Mutating an antibody Fv against cyanobacterial ferredoxin-3

The starting design is an Fv that sits on ferredoxin-3 from Cyanophyceae mainly through its VH loops, with VL at one edge. Every structure and every conclusion about binding here is a computational prediction, not a measurement. Numbering is sequential along each chain, not by an antibody scheme.

Target: MATLTGLTFGGQVWTPQFVEAVNQDKCIGCGRCFKACGRNVLILQALNENGEFVEDEEGEEIERKVMSIIHPEYCIGCQACARACPKNCYTHSPLEHN

Starting design: VH: QVQLVQSGAEVKKPGSSVKVSCKASGGFIEEYLISWVRQAPGQGLEWMGWIAPFYGETNYAQKFQGRVIITADESSNTAYMELNSLKSEDTAVYYCAKGFLDPFSDDPSSTRSPLKIWGQGTMVTVSS VL: DIVLTQTPLSLPVSLGDQASISCRSSQSVVDSDGDNQLHWYLQKPGQSPKLLIYKASNRRSGVPDRFSGSGSGTDFTLKISRVEAEDLGVYFCSQTDYDNRVTFGAGTKLELK

Structure prediction before any mutation:
């Protein structure tokens, strides 16, 4: 099993670390990771008082917002989301290939 | 569940200061707009100001501007209200209360919220 | 500053009565999204205020359906269809402006005759 690797412009070996999970219990919904990513990997979602996701605010009051992974297939493994997160919510892993 | 637990009752002399604490549990104060509201004996509710810890911003009612200082310590998950130059008419129960604050927004005033969770109150008595 | 005027200031009732409390705002409390930023709280004796109704007409989770809020703009009403003993206390209306500054009405004491 080989780990997917690439090269920097200067030829240094680099191992992409693809986004795996967001710890939503620690997330404060600040969106720094969303702004740092820019590749539509992440989406901000709202939670009500019961901890349920809501798509429409009508008739419900938002208690929290948290970041979710919606398109992991767009991730390039740069880890900018982890570097931007003030609550250390992200886990990443390399891709194994054959 | 989010809870707000305030420091205990205080007896103060006129001209002194009081600092009341409000510790949150079950959540992060970065997600809160923390208001302070007081109630003199037998009277109604009077809003004093708020702090948005994530933004590092405060907003004070005009009546208290210059006498009130609202702060927060994210490491202890605690907000504070200090009222200076106490007078007998400052005798009241002081409440902290929280509303939703959207950290995604660049502006704490872009989100409006009622005060959903209240602390138990802190009696401050000012007497000579 | 937005001034909220509640009427009546005291509302004596018998258990089972319908109760109605009015709140009038000196200015419209409608925000840019069309929401009425007018809220109702109950303070029972010896307790902190508790949110009952937000944005004029929305009951908070766990609030009995005998409580209803109505109104828009400047004139608002809280109704209790059948008063129970646990409903006694002081009711406050409140508004939140675009700076999240808060004002309260003077309160309406719901008490037994």
């Amino acid at each position: 099993m080989a780990t997917l690797t690439g090269l920097t412009f200067g030829g240094q070996v680099w191992t992409p670390q693809f986004v795996e999970a967001v710890n939503q219990d620690k997330c404060i919904g600040c969106g720094r990771c969303f702004k740092a990513c820019g590749r539509n990997v992440l989406i901000l979602q709202a939670l009500n008082e019961n901890g349920e996701f809501v798509e429409d605010e009508e008739g419900e009051e938002i208690e929290r917002k948290v970041m979710s992974i919606i398109h992991p297939e767009y991730c390039i493994g740069c880890q900018a989301c982890a570097r931007a997160c003030p609550k250390n919510c992200y886990t990443h892993s390399p891709l194994e290939h054959n | 569940q989010v809870q707000l637990v305030q420091s205990g009752a205080e007896v103060k002399k006129p001209g002194s200061s009081v600092k009341v604490s409000c510790k949150a549990s079950g959540g992060f104060i970065e997600e809160y707009l923390i208001s302070w509201v007081r109630q003199a004996p037998g009277q109604g509710l009077e809003w004093m100001g708020w702090i948005a810890p994530f933004y590092g911003e405060t907003n004070y009612a005009q009546k208290f501007q210059g006498r009130v200082i609202i702060t927060a310590d994210e490491s202890s998950n605690t907000a504070y209200m200090e009222l200076n130059s106490l007078k007998s008419e400052d005798t009241a129960v002081y409440y902290c209360a929280k509303g939703f604050l959207d950290p995604f927004s660049d502006d704490p005033s872009s989100t409006r919220s009622p005060l959903k969770i209240w602390g138990q109150g802190t009696m401050v008595t000012v007497s000579s | 500053d937005i001034v909220l005027t509640q009427t009546p200031l005291s509302l004596p009732v018998s258990l089972g009565d319908q109760a109605s409390i009015s709140c009038r705002s000196s200015q419209s409390v409608v925000d840019s999204d069309g929401d009425n930023q007018l809220h109702w709280y109950l303070q029972k004796p010896g307790q902190s205020p508790k949110l009952l109704i937000y944005k004029a007409s929305n009951r908070r989770s766990g609030v009995p359906d005998r409580f209803s809020g109505s109104g828009s703009g400047t004139d608002f009403t809280l109704k209790i269809s059948r008063v129970e003993a646990e409903d006694l206390g002081v009711y406050f209306c409140s508004q939140t402006d675009y700076d999240n500054r808060v004002t309260f009405g003077a309160g309406t004491k719901l008490e037994l005759k």

CDR-H1 and CDR-H2 approach the target loop around I28 and C30. CDR-H3 stretches from that loop and the adjoining helix to the target strand at E63, R64 and K65. VL meets the acidic loop residues E49 and E61. Each variant is compared with the parent, meaning the best design so far.

The first variant is VH E30->Y/E31->M/F54->E/P103->W. In the parent, VH E30 forms a salt bridge with target K87, and VH E31 pairs with R64 while touching I28. VH F54 lies against target I28, C30 and R32, and VH P103 against C30. The predicted call is much weaker binding. No reliable pose emerges, so there are no new contacts to read. Lost salt bridges, a charge beside a hydrophobic patch and a bulky tryptophan could all contribute.

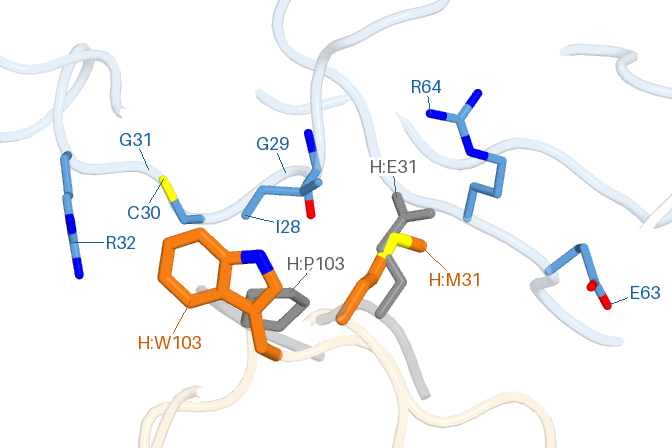
VH P103->W and E31->M overlaid on the parent's pose near target I28, C30 and R64, with old side chains gray, new ones orange and target residues blue. These views use one predicted model apiece and draw its polar contacts as dashes; the discussion ignores those that don't recur across predictions.

Next is VH P114->N with VL R60->H. The proline rests on target E61, and the arginine pairs with target E49. Bearing these mutations, the binder is predicted to bind about as strongly as the parent, which stays. VH N114 has no lasting contact, while VL H60 hydrogen-bonds to target E61. That bond may offset the losses, or the old contacts may be worth little.

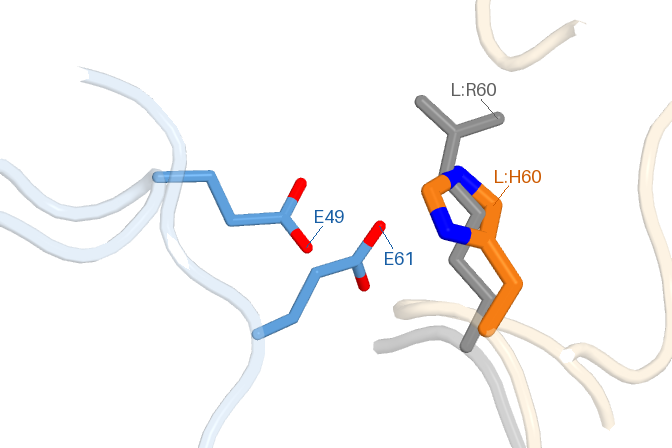
VL R60->H with target E49 and E61.

VH E31->I alone replaces the glutamate that touches target I28 and pairs with R64. The prediction is that this may render the binder more potent, and it becomes the parent. The isoleucine keeps the I28 contact without the salt bridge, and VH F104 loses touch with target C30. A hydrophobic side chain plausibly suits I28, while an exposed ion pair may barely repay the cost of shedding water.

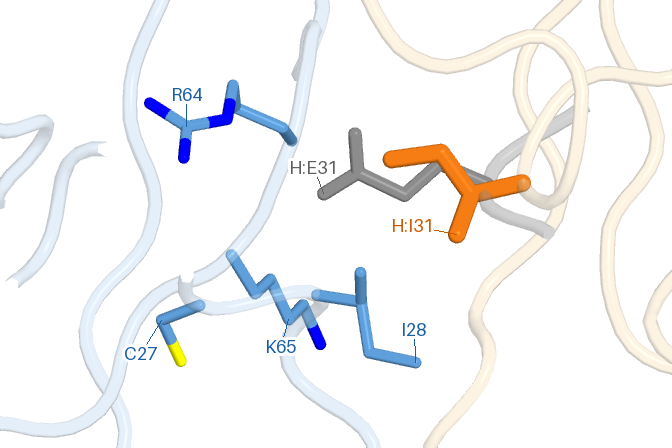
VH E31->I with target I28 and R64.

Now take VH F54->W/D102->E/F104->P with VL Y54->F. VH F54 covers target I28 and C30, VH D102 pairs with K65, and VH F104 nestles among G31, F34, K35 and L44. VL Y54, a framework residue, leans on target E61. The set renders the binder far less potent in the prediction and is dropped. The complex has no dependable pose. Proline may distort CDR-H3, since it restricts the backbone and lacks an amide hydrogen, but the other mutations could equally be responsible.

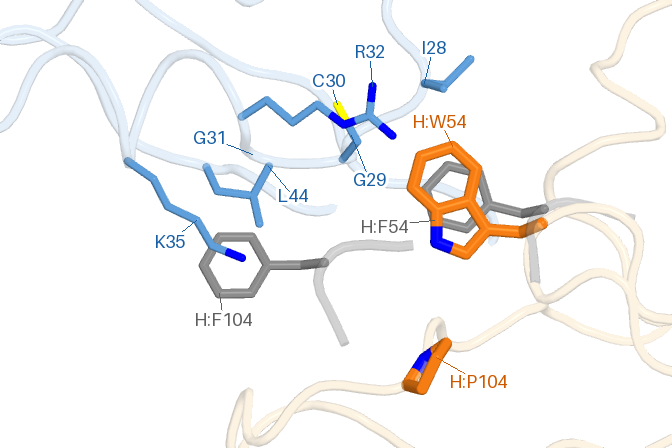
VH F104->P and F54->W overlaid on the parent's pose near target I28, C30, K35 and L44.

Variant VL Y54->R changes only the tyrosine against target E61. Predicted affinity roughly matches the parent's, so it is not kept. The arginine still touches E61, adds a salt bridge to it and hydrogen-bonds to the target E60 backbone. Positive charge fits this acidic loop, but the new bonds apparently only make up for the lost ring.

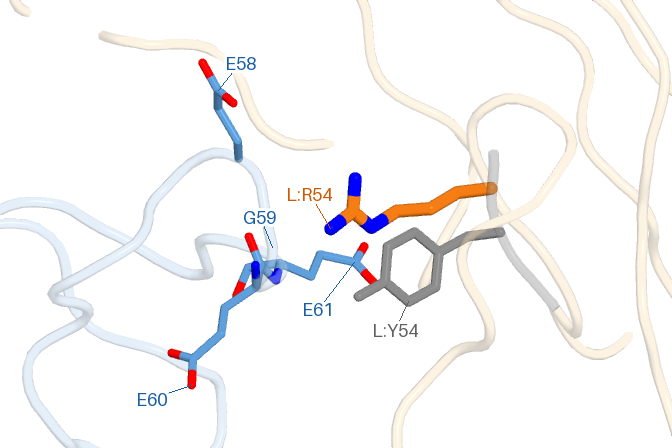
VL Y54->R with target E60 and E61.

VH F54->A with VL Y54->Q removes the ring over target I28 and C30 and the ring against E61. The predicted call is reduced binding, and the parent stands. The alanine makes no steady contact, and the glutamine only grazes E61. Lost packing is the likely cause, though the two sites cannot be separated.

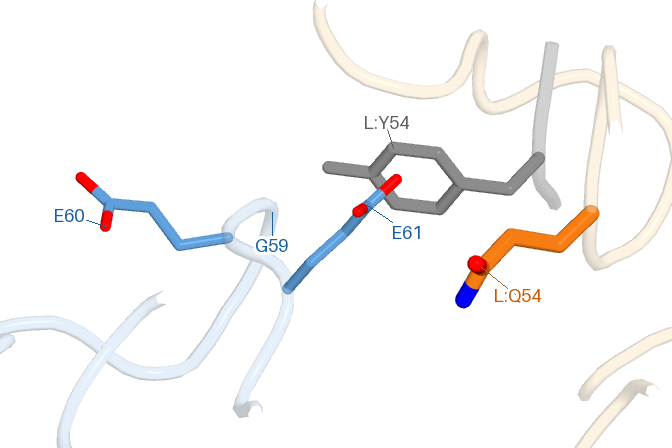
VL Y54->Q with target G59, E60 and E61.

Then comes VH F54->Y/P103->L with VL D35->N/N58->Y. VH F54 touches target I28 and C30, VH P103 touches C30, and neither VL residue has a regular partner. With these mutations the binder is predicted to bind more strongly, and all four carry forward. VH Y54 stays on target I28 and hydrogen-bonds to R32, while VH L103 spans I28 and C30. VL Y58 reaches target G59, VL N35 remains out of contact, and VH F100 picks up target K65. Fuller coverage of the I28 patch is a reasonable explanation, but no single mutation can take the credit.

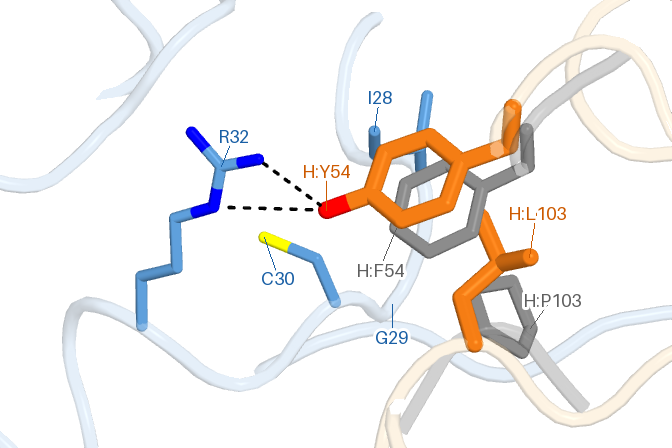
VH F54->Y and P103->L with target I28, C30 and R32.

VH L103->Q/F104->H alters the tip of CDR-H3. The leucine covers target I28 and C30, and the phenylalanine contacts G31, F34, K35 and L44, with a backbone hydrogen bond to K35. The pair may leave the binder less potent, by prediction, and is set aside. VH Q103 retains only target C30, and VH H104 only L44. These more polar residues seem to cover the largely nonpolar surface less well.

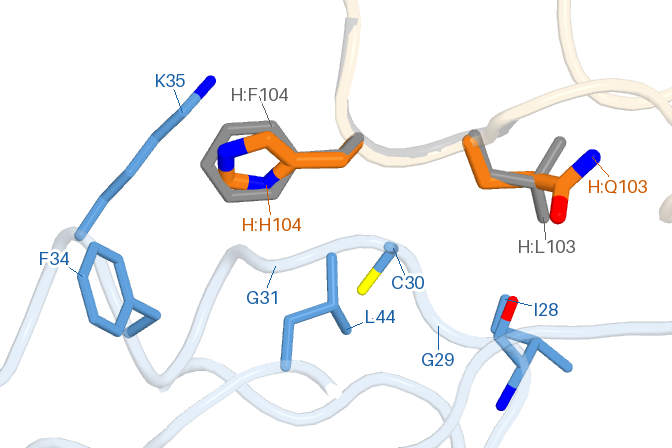
VH F104->H and L103->Q with target I28, C30, F34 and L44.

In VH F28->G/Y32->T/F100->Y with VL S61->G, the old VH F28 and Y32 just brush target D25 and E63, respectively. VH F100 lies along target I62 through K65, and VL S61 has a backbone hydrogen bond with E61. This renders the binder neither more nor less potent in the model, so the parent stays. Both glycines and the threonine lack contacts, and VH Y100 keeps only target I62 and E63. VH D102 loses target K65, while VH P114 gains E61. The contacts do not explain why so much loss is tolerated.

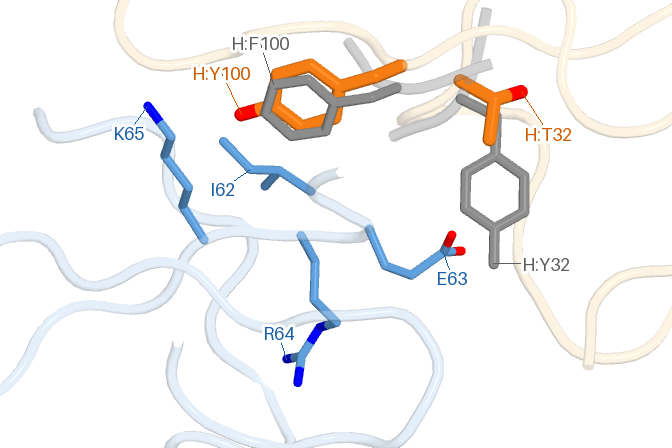
VH F100->Y and Y32->T with target I62, E63, R64 and K65.

Variant VH I31->E/K116->S restores the glutamate beside target I28 and removes a lysine that pairs with target E49 and E63 and bonds to the I62 backbone. Predicted affinity is about level, and the parent is retained. VH E31 touches I28 and regains R64, while VH S116 scarcely reaches E63. Elsewhere, VH F28 gains target I28, VH Y54 gains C30 and VL S61 gains E49. Since isoleucine was preferred earlier, the two mutations may cancel, or that preference may depend on context.

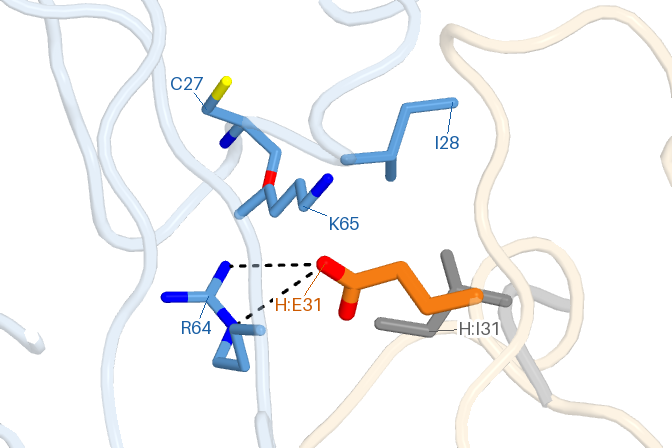
VH I31->E with target I28 and R64.

VH F104->K swaps out the ring among target G31, F34, K35 and L44. The predicted call is essentially no change, and it is not adopted. The lysine keeps the backbone hydrogen bond to K35 and the L44 contact, although its charge sits near target K65. VH Y54 also gains target C30. Lysine's long aliphatic stem may stand in for part of the ring. The histidine variant lost that backbone bond, but it also carried VH Q103.

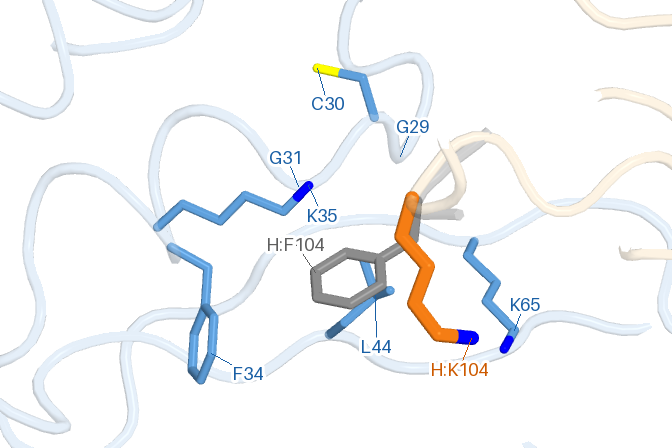
VH F104->K with target K35, L44 and K65.

Consider VH F28->D/L103->V with VL R60->G/S61->H. VH F28 skims target D25 and VH L103 covers I28 and C30, while VL R60 pairs with target E49 and VL S61 bonds to E61 through backbone. So mutated, the binder is expected to bind with about the same strength, and the parent holds. VH D28 is marginally near target I28 and K87, VH V103 keeps only C30, and VL G60 hardly meets E61. VL H61 keeps the backbone bond and adds packing and a hydrogen bond with target E49, and VH K116 pairs with E61. Those gains may balance the losses.

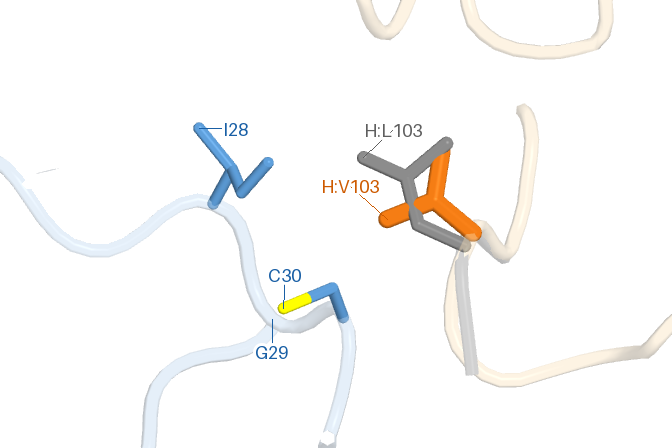
VH L103->V with target I28, G29 and C30.

VH G99->A changes a CDR-H3 glycine with no steady target contact. It may make the binder more potent, according to the prediction, and becomes the parent. The alanine has no target partner either, though VH Y54 now reaches target C30. That contact also appeared in neutral variants, so it explains little. Alanine may instead steady the loop by limiting backbone freedom.

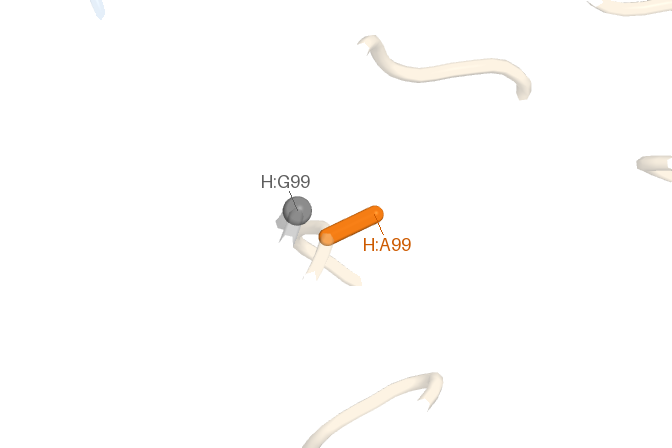
VH G99->A, with no target residue close enough to draw.

VH F28->S with VL Y54->R replaces a phenylalanine at the fringe of target D25 and K26, and a tyrosine that rests on E61 and bonds to its backbone. Together they render the binder more potent in the model, and both are kept. VH S28 is out of contact, while VL R54 touches target E61 and hydrogen-bonds to the G59 and E60 backbone. VH I31 gains target R64 and VH Y32 bonds to E63, but VL R60 loses E49. The arginine alone was neutral earlier, so the gain could reflect the serine, the newer parent or their combination.

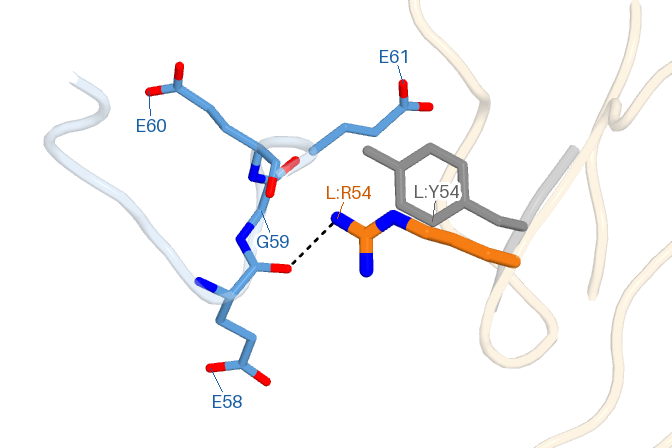
VL Y54->R with target G59, E60 and E61.

Variant VH S105->K/K116->S changes a serine with no regular contact and the lysine that now pairs with target E49, E61 and E63. Predicted affinity increases, and both mutations carry forward. VH K105 makes no steady contact, and VH S116 only brushes E61. VH F104 gains a backbone-to-backbone hydrogen bond with target G29, and VL R60 pairs with E61. The loop may settle better, or VL R60 may take over from the lysine, but neither mutation is tested alone.

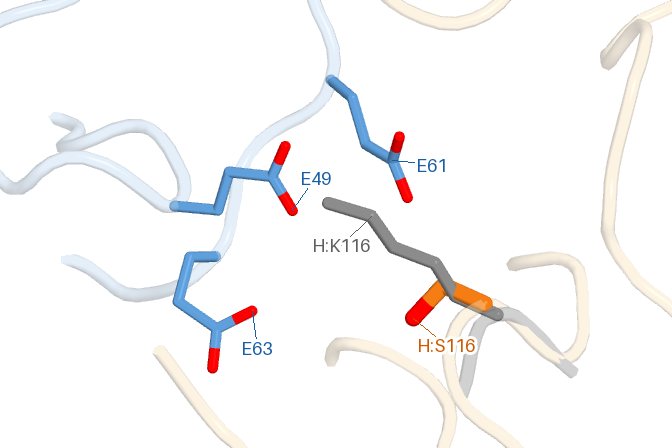
VH K116->S with target E49, E61 and E63.

That variant is the best overall, with a confidently modelled interface and much stronger predicted binding than the start. It carries VH F28->S/E31->I/F54->Y/G99->A/P103->L/S105->K/K116->S and VL D35->N/Y54->R/N58->Y.

Final design: VH: QVQLVQSGAEVKKPGSSVKVSCKASGGSIEIYLISWVRQAPGQGLEWMGWIAPYYGETNYAQKFQGRVIITADESSNTAYMELNSLKSEDTAVYYCAKAFLDLFKDDPSSTRSPLSIWGQGTMVTVSS VL: DIVLTQTPLSLPVSLGDQASISCRSSQSVVDSDGNNQLHWYLQKPGQSPKLLIRKASYRRSGVPDRFSGSGSGTDFTLKISRVEAEDLGVYFCSQTDYDNRVTFGAGTKLELK

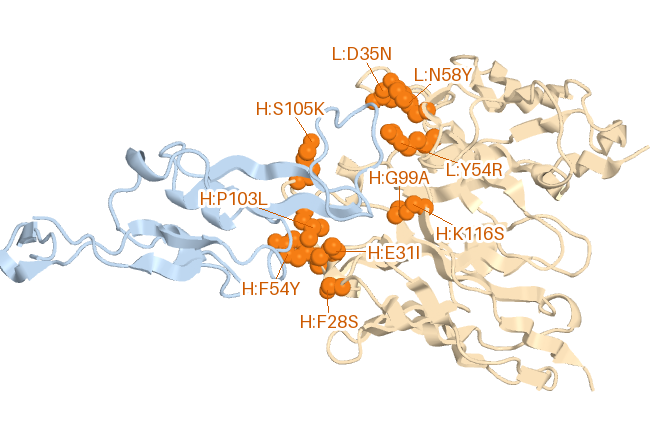
The whole final complex, with the target pale blue, the binder pale orange and side chains that differ from the start as orange spheres.

For this target, the predictions favor nonpolar coverage of I28 and C30, supplied by isoleucine at VH 31, leucine at VH 103 and a tyrosine at VH 54 that also bonds to target R32. VH 104 seems to want a side chain long enough to lie on target L44 while the backbone bonds to K35; phenylalanine serves and lysine is tolerated. Alanine is preferred to glycine at VH 99. The best design also keeps VH F100 along the target strand, VH Y32 and K98 on target E63, and VH D102 and E30 on target K65 and K87, although none of these is tested alone.

At the target's acidic loop, E58 through E61, the predictions favor hydrogen-bond donors and packing from VL R54, Y58 and R60. Extra salt bridges are no guarantee of better predicted binding, since improving variants gave them up at VH 31 and VH 116. The changes to be wary of, all seen only in combinations, are a tiny, acidic or oversized residue at VH 54, glutamine or tryptophan at VH 103, and proline or histidine at VH 104.